Target, a DksA C4-type domain-containing protein: MMSELEQLKEDICMKSFGRSRNLALAAGQCVKCGTYDLDFRDEPSQREYKLTVWCQSCQDDFFGLGSDGEIAWEEDED

Starting nanobody: QVQLVESGGGSVQPGESLRLSCQASGRLSSIDVVAWYRQAPGKQRELVARINKGGSPLYGDSAWGRFTISRDNTRNTVYLQMTSLNVEDTAVYYCNGHRVVLGRYNSVEEYWGRGTQVTVSS

Predicted structure:
Amino acid sequence: MMSELEQLKEDICMKSFGRSRNLALAAGQCVKCGTYDLDFRDEPSQREYKLTVWCQSCQDDFFGLGSDGEIAWEEDED
Amino acid sequence: QVQLVESGGGSVQPGESLRLSCQASGRLSSIDVVAWYRQAPGKQRELVARINKGGSPLYGDSAWGRFTISRDNTRNTVYLQMTSLNVEDTAVYYCNGHRVVLGRYNSVEEYWGRGTQVTVSS
């Protein structure tokens, strides 16, 4: 039986990404973009996938990182 | 239906390597994720490694850097290469498979092997 927290995570993923978090975990898939390419550069990133169900690329986008795991340059916004 | 059969277990000394095999009786390519779990006496079952249909691995905390999972769909087999074994790796190792079925409602078919014993002792 799914806990209230796990149900909330499922609901958010369905609303935000149109994809079930639980099924993405079971299929070995990114819940955000749907990719099956889940190669992680390090153990912390793999641990993050276990929590968010996001691939490396989606994690990098969220944290503002480039593909090498370093802070990506950003343009100033006006 | 898919049946999963583990092999390759045995007794080794600390520092040695061992390769486990999980062979599917049906088509391995129809299984979305194949995983290795282990359970030591008095402990809960824990994920060791899994591999998805794209060939991407995911490792449990105890396996990172020491174990490698791979799949060979032509042989219908998933391998777990274990290196630098220590006594805390002693457990029964189970092969597990998940098939995600999408449709009007979604479901997950789950398959378990019977396990293979790995014993690490001096």
């Amino acid at each position: 039986m799914m806990s209230e927290l796990e149900q909330l995570k499922e609901d958010i993923c369905m609303k935000s990404f149109g994809r079930s978090r639980n099924l993405a975990l079971a299929a070995g898939q990114c819940v955000k973009c749907g990719t099956y390419d889940l190669d992680f550069r390090d153990e912390p990133s793999q641990r993050e996938y276990k929590l968010t169900v996001w691939c490396q690329s989606c994690q990098d986008d969220f944290f503002g990182l480039g593909s090498d795991g370093e802070i990506a340059w950003e343009e100033d916004e006006d | 239906q898919v049946q999963l059969v583990e092999s390759g277990g045995g007794s080794v000394q600390p520092g040695e390597s061992l390769r486990l095999s999980c062979q599917a009786s049906g088509r391995l390519s129809s299984i979305d994720v194949v995983a290795w779990y282990r359970q030591a006496p008095g402990k809960q079952r824990e994920l060791v490694a899994r591999i998805n249909k794209g060939g991407s691995p995911l490792y449990g905390d105890s396996a990172w850097g020491r174990f490698t999972i791979s799949r060979d769909n032509t042989r219908n087999t998933v391998y777990l290469q274990m290196t630098s074994l220590n006594v805390e790796d002693t457990a029964v190792y189970y092969c597990n498979g998940h098939r995600v079925v999408l449709g009007r409602y979604n479901s997950v078919e789950e398959y378990w092997g019977r396990g293979t014993q790995v014993t690490v002792s001096s």

The site combines helical target residues (Leu23, Leu25 to Ala27, Glu43, Gln46, Arg47, Tyr49 and Lys50) with loop residues (Gly28, Gln29, Tyr36 to Phe40 and Asp42). Numbering is sequential along each chain, with no antibody scheme, and residues belong to the nanobody unless marked as the target's. All structures and binding effects here come from computation, not measurement. Each mutant is built on, and compared with, the best design so far, called the template.

The first mutant is Tyr59Gln/Asn106Val. Tyr59 in CDR2 hydrogen-bonds through its backbone to target Gln46 and Lys50, while Asn106 in CDR3 rests on target Leu23. The pair is predicted to weaken binding greatly. No reliable pose emerges, so neither substitution can be singled out.

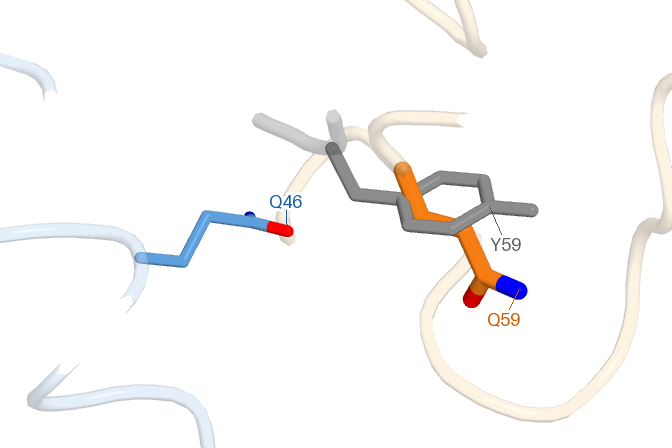
Tyr59Gln near target Gln46, with the old side chain gray, the new one orange and the target's residues blue. In every panel, a dashed line is a polar contact in that particular model; the discussion ignores those that don't recur across predictions.

In Asp32Asn/Arg50Ser, the original Asp32 of CDR1 packs against target Ala27, and Arg50 of CDR2 grazes target Gly28, Leu38 and Tyr49. The computed binding call is a large loss. The complex cannot be modelled with confidence, and either of the two lost charges could matter.

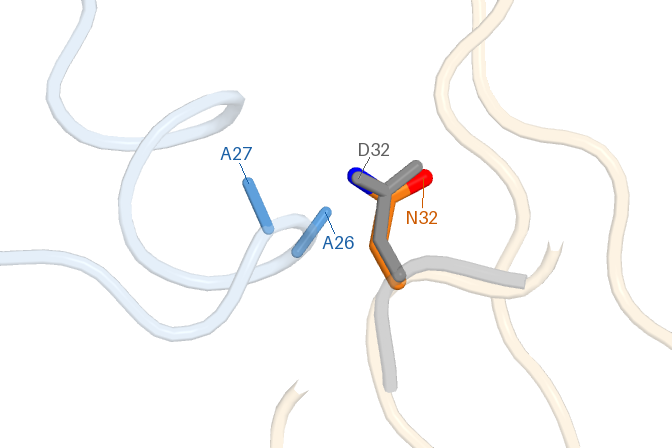
Asp32Asn beside target Ala26 and Ala27.

Tyr59Phe/Leu102Tyr removes a hydroxyl from the residue whose backbone binds target Gln46 and Lys50, and replaces a CDR3 leucine that brushes target Leu23. Computed against the template, the outcome is positive for binding. Phe59 keeps both backbone bonds, and Tyr102 lightly touches target Ala27 and Gln29. These contacts do not explain the gain, but both substitutions enter the template.

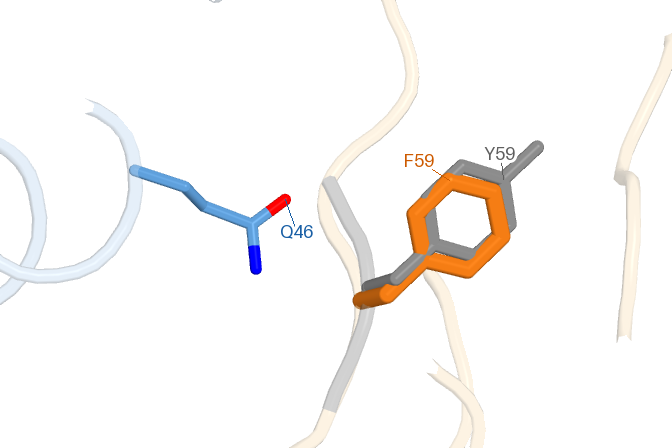
Tyr59Phe near target Gln46.

Arg50Tyr/Leu58Gly changes two CDR2 residues. Arg50 skims target Leu25, Gly28, Leu38 and Tyr49, while Leu58 lies against target Gln46, Tyr49 and Lys50. The mutant weakens predicted binding sharply and has no dependable pose. Glycine gives up all of leucine's side-chain packing, though the new ring at 50 may also fit poorly.

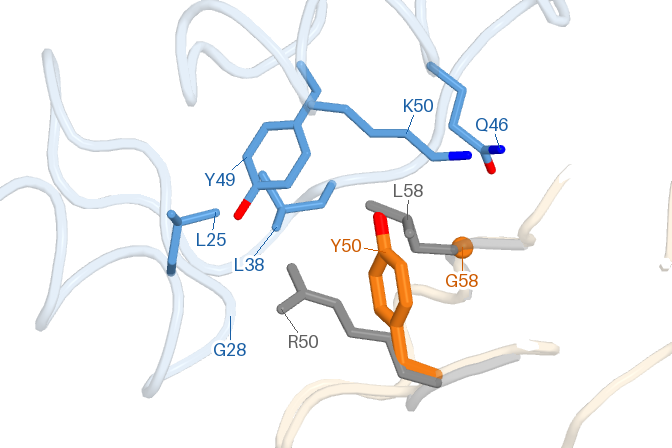
Arg50Tyr/Leu58Gly overlaid on the template's pose, with target Leu25, Gly28, Leu38, Gln46, Tyr49 and Lys50.

Arg50Lys alone keeps the positive charge at that lightly touching position. The predicted effect on binding is a loss. The lysine finds no stable contact with the target, which suggests that charge is not enough and that arginine's reach and flat, hydrogen-bonding guanidinium group matter.

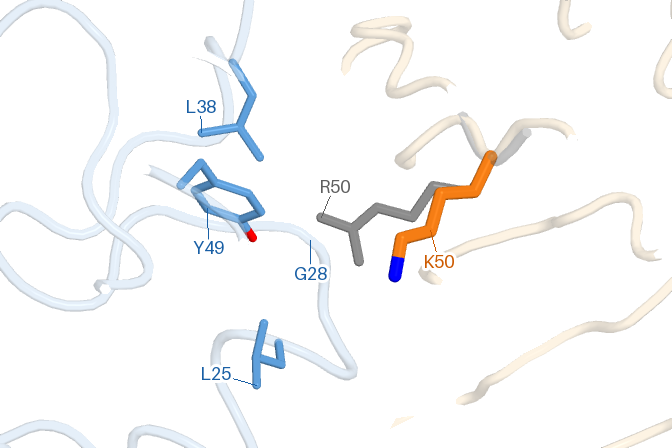
Arg50Lys among target Leu25, Gly28, Leu38 and Tyr49.

Asn52Trp/Leu58Tyr brings two aromatic rings into CDR2. Asn52 hydrogen-bonds to the backbone of target Gly28 and Tyr36, and Leu58 packs against target Gln46, Tyr49 and Lys50. The computed outcome is strongly negative, with no credible pose. Tryptophan is unlikely to reproduce the small amide's two bonds, and either ring may crowd the interface.

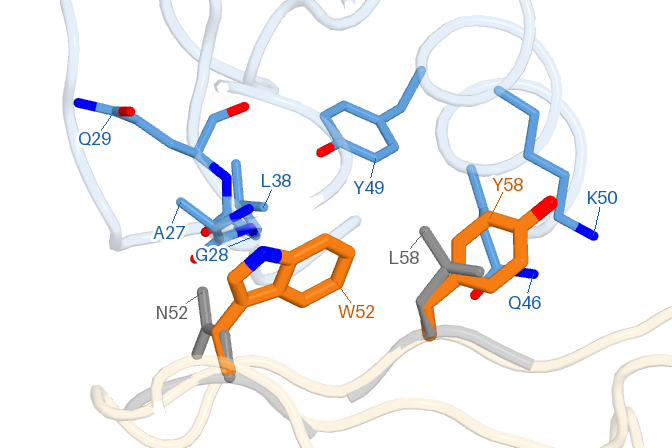
Asn52Trp/Leu58Tyr overlaid on the template's pose, with target Ala27 to Gln29, Leu38, Gln46, Tyr49 and Lys50.

Val33Met lengthens a CDR1 side chain that sits on target Ala27. It is predicted to weaken binding. Methionine makes only glancing contacts from target Leu25 to Gly28, so a compact, branched residue probably fits this stretch better than a long, flexible one.

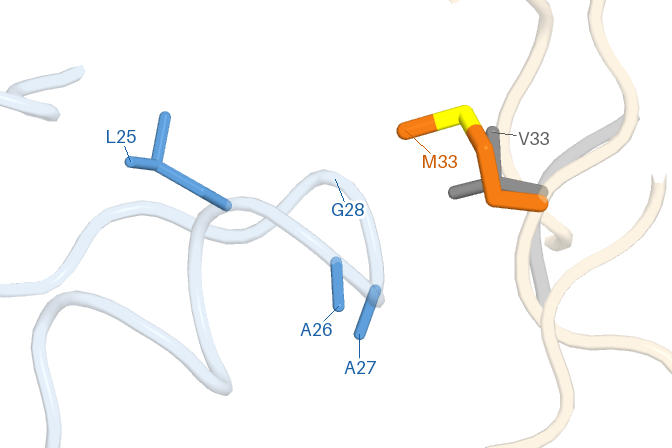
Val33Met beside target Leu25 to Gly28.

Val33Leu/Ser56Asn changes the same valine together with Ser56 of CDR2, which hydrogen-bonds to target Asp39 and the backbone of target Tyr36 and Leu38. The modelled binding call is a loss. Leu33 packs on target Ala26 and Ala27, and His98 gains packing and a backbone bond at target Ala26. Asn56, however, lies against target Asp37 and Leu38 without serine's hydrogen bonds. Losing those bonds or enlarging residue 33 could be responsible.

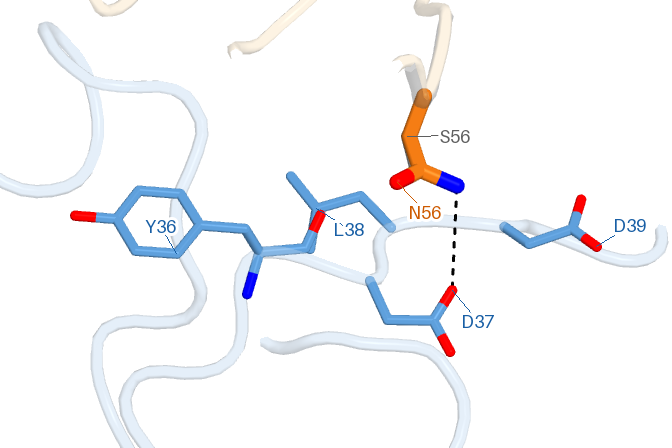
Ser56Asn beside target Tyr36 to Asp39.

Gly54Val/Ser56Lys replaces that hydrogen-bonding serine and a nearby glycine that just reaches target Tyr36. Relative to the template, the computed result is positive for binding. Val54 packs on target Tyr36, Lys56 lies along target Asp37 to Asp39 and forms salt bridges with both aspartates, and Leu58 picks up target Phe40. Charge pairing and added nonpolar contact plausibly outweigh the lost hydrogen bonds, though their shares are unknown. Both substitutions are carried forward.

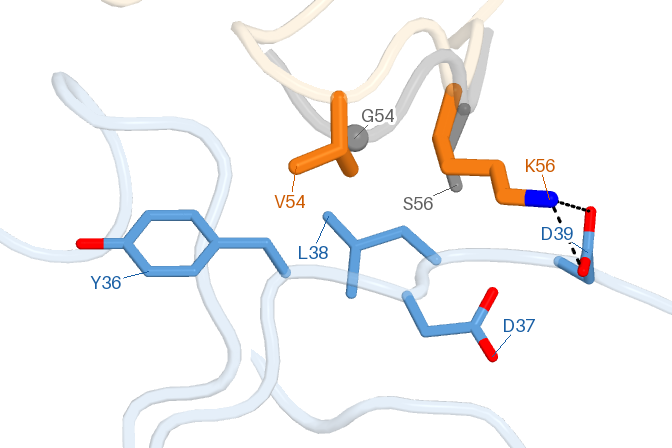
Gly54Val/Ser56Lys beside target Tyr36 to Asp39.

Next is Leu58Ile/Asn106Arg. Leu58 now contacts target Phe40, Gln46, Tyr49 and Lys50, and Asn106 still rests on target Leu23. The pair weakens predicted binding. Both new residues keep these partners, but Arg50 loses a hydrogen bond that it makes to target Tyr49 in the current template. The cost may therefore be indirect.

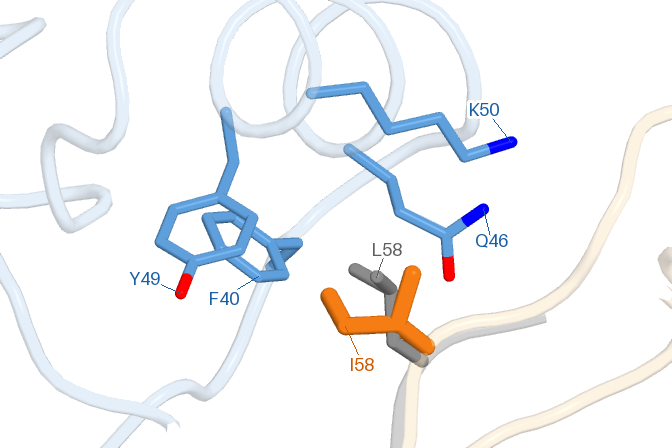
Leu58Ile among target Phe40, Gln46, Tyr49 and Lys50.

Lys53Ser/Arg104Ser removes two positive charges, a CDR2 lysine lying on target Tyr36 and a CDR3 arginine with no lasting target contact. The computed binding call is essentially no change, and the template stays. Ser53 only grazes target Tyr36 and Ser104 remains out of contact, so neither long side chain seems essential.

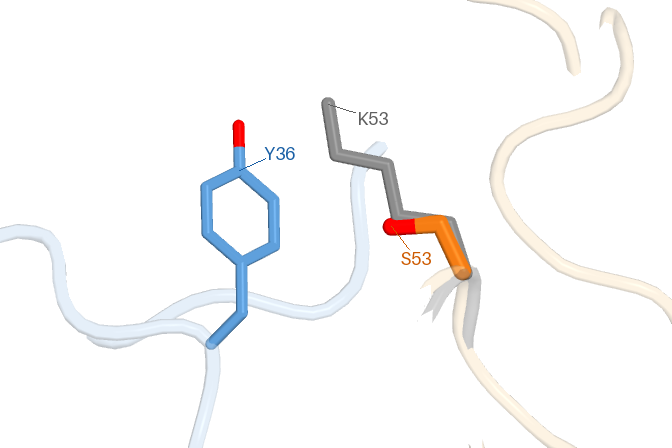
Lys53Ser beside target Tyr36.

Val33Thr swaps a methyl group for a hydroxyl in the residue packed against target Ala27. The computed outcome is positive for binding. Threonine keeps that packing and adds a hydrogen bond to the backbone of target Ala26, although Leu58 loses touch with target Phe40. The likely advantage is a polar bond gained while keeping valine's shape. Thr33 joins the template.

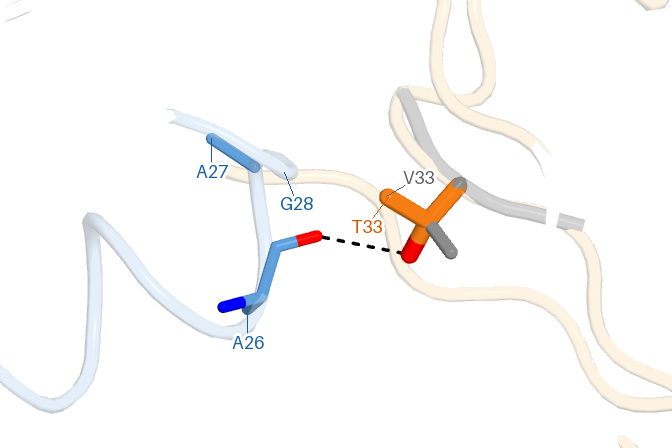
Val33Thr beside target Ala26, Ala27 and Gly28.

Asn52Gln/Val108Thr lengthens the amide bonded to the backbone of target Gly28 and Tyr36, and adds polarity to a CDR3 residue resting on target Ala26. The mutant is expected to weaken binding severely, and no trustworthy pose is found. One extra methylene could put the amide out of register, but Thr108 may contribute too.

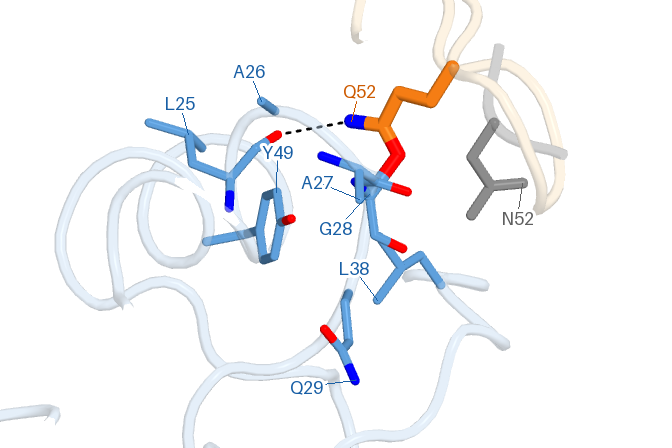
Asn52Gln near target Leu25 to Gln29, Leu38 and Tyr49.

Leu58Ser/Tyr102Trp shrinks the leucine on target Gln46, Tyr49 and Lys50, and enlarges a ring that skims target Leu23, Ala27 and Gln29. The predicted binding call is a large loss. Ser58 retains only target Gln46, and Arg50 loses its bond to target Tyr49. Trp102 packs on target Leu23 and Lys53 gains a hydrogen bond to target Tyr36, but these apparently cannot make up for the loosened helix contact.

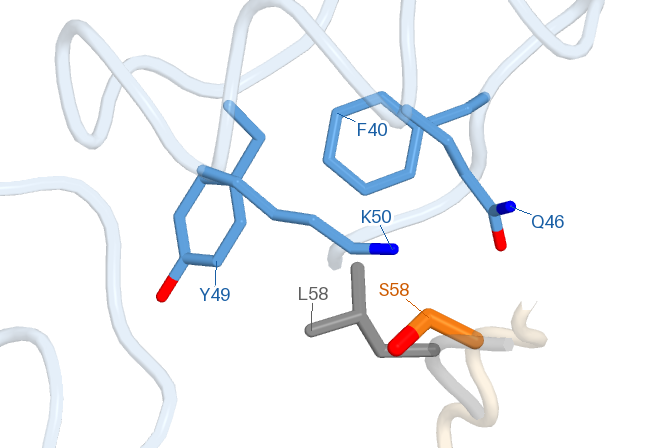
Leu58Ser near target Phe40, Gln46, Tyr49 and Lys50.

Asp32Ala removes the carboxylate from a residue that packs against target Ala27. Against the template, the computed result is negative for binding. Alanine keeps the same contact, so the contacts leave the loss unexplained.

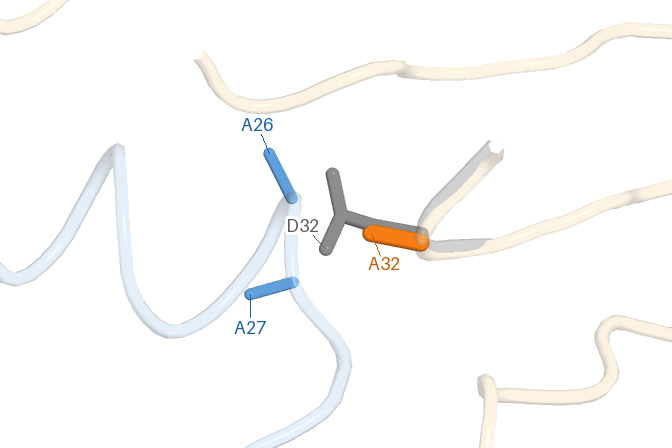
Asp32Ala beside target Ala26 and Ala27.

Asp32Asn/Thr33Asn places amides at both CDR1 positions that touch target Ala27, replacing the threonine bonded to target Ala26. The pair weakens modelled binding. Asn32 keeps its packing, while Asn33 hydrogen-bonds to the backbone of target Leu25 and Ala26 but no longer packs on target Ala27. An extra hydrogen bond may not repay the lost fit or the lost charge.

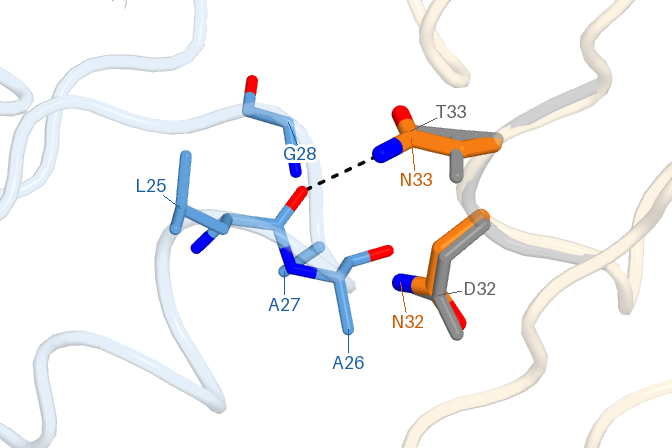
Asp32Asn/Thr33Asn beside target Leu25 to Gly28.

Phe59Met/Val108Ile exchanges two hydrophobic residues, one bonded through its backbone to target Gln46 and Lys50, the other packed on target Ala26. The predicted call is little or no change, so neither is kept. Met59 preserves both bonds, and Ile108 also reaches target Leu23. Since position 59 binds through its main chain, a ring there seems dispensable.

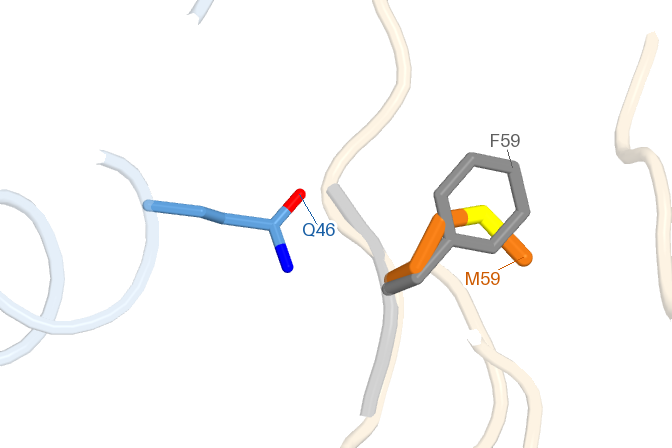
Phe59Met near target Gln46.

Asp32Asn/Thr33Leu again alters the two residues on target Ala27, this time removing the hydroxyl at 33 in favor of a larger nonpolar group. The computed outcome is strongly negative. Asn32 holds its contact, but Leu33 merely packs on target Ala26, with no hydrogen bond, and Arg50 loses a bond to the backbone of target Leu25. Bulk at 33 may disturb neighboring polar contacts, with Asn32 possibly adding to the cost.

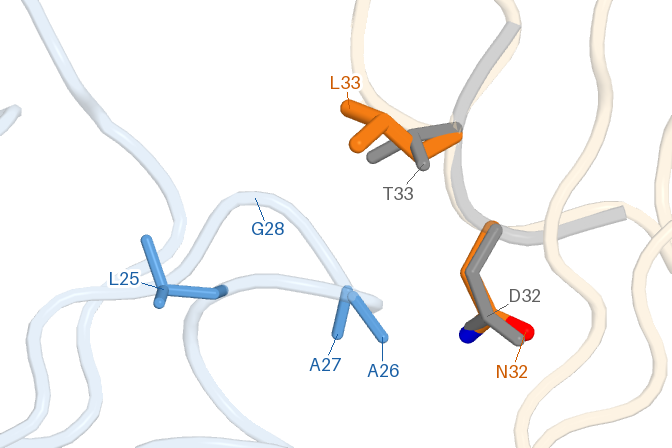
Asp32Asn/Thr33Leu beside target Leu25 to Gly28.

Lys53Arg changes the basic residue lying on target Tyr36. It leaves predicted binding about the same and is not adopted. Arginine packs on the same ring, consistent with a tolerant position.

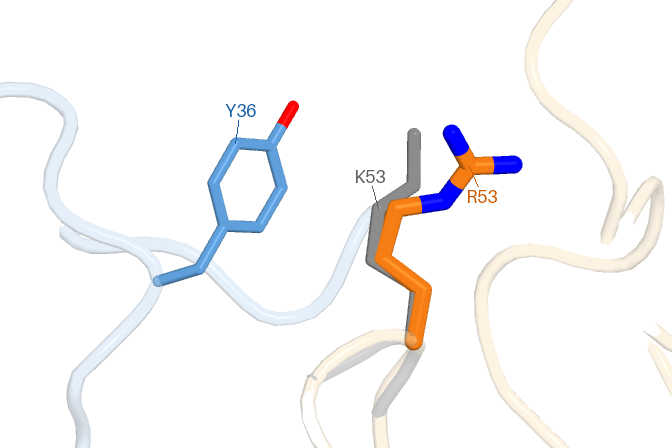
Lys53Arg beside target Tyr36.

The best design overall carries Val33Thr/Gly54Val/Ser56Lys/Tyr59Phe/Leu102Tyr. It is predicted to bind far better than the starting nanobody, and its interface is modelled with confidence.

Final sequence: QVQLVESGGGSVQPGESLRLSCQASGRLSSIDTVAWYRQAPGKQRELVARINKVGKPLFGDSAWGRFTISRDNTRNTVYLQMTSLNVEDTAVYYCNGHRVVYGRYNSVEEYWGRGTQVTVSS

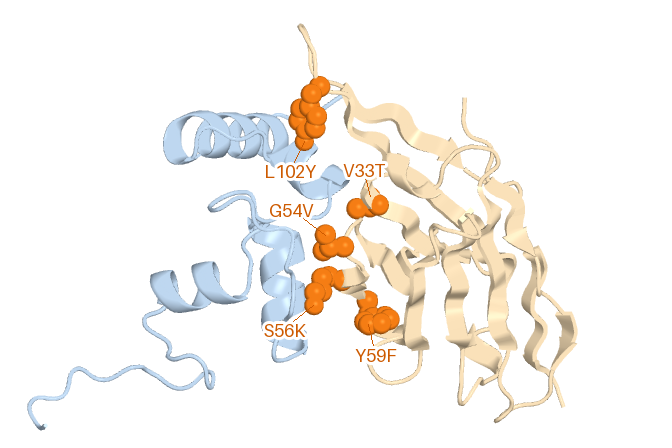
The whole final complex, with the target pale blue, the binder pale orange and side chains that differ from the start as orange spheres.

Against this target, the predictions favor short polar side chains that reach exposed backbone. Thr33 bonds to target Ala26 while packing on target Ala27, and Asn52 bonds to target Gly28 and Tyr36. They also favor Asp32 over alanine, and arginine over lysine at 50, where it bonds to target Leu25 and Tyr49. On the target loop from Tyr36 to Asp39, the favored pairing is nonpolar Val54 against the ring and positive Lys56 between the aspartates.

The target helix bearing Gln46, Tyr49 and Lys50 appears to need leucine's packing at 58 and the backbone bonds of 59, where phenylalanine or methionine serves. Framework Trp64 and Asp61 add packing and a salt bridge, while His98, Val100, Asn106 and Val108 cover target Leu23, Ala26 and Ala27. Positions 53 and 104 look tolerant. The predictions argue against longer side chains at 33, removing the charge at 32 and replacing Arg50. Enlarging Asn52 and replacing Leu58 also look risky, although each is tested only alongside another substitution.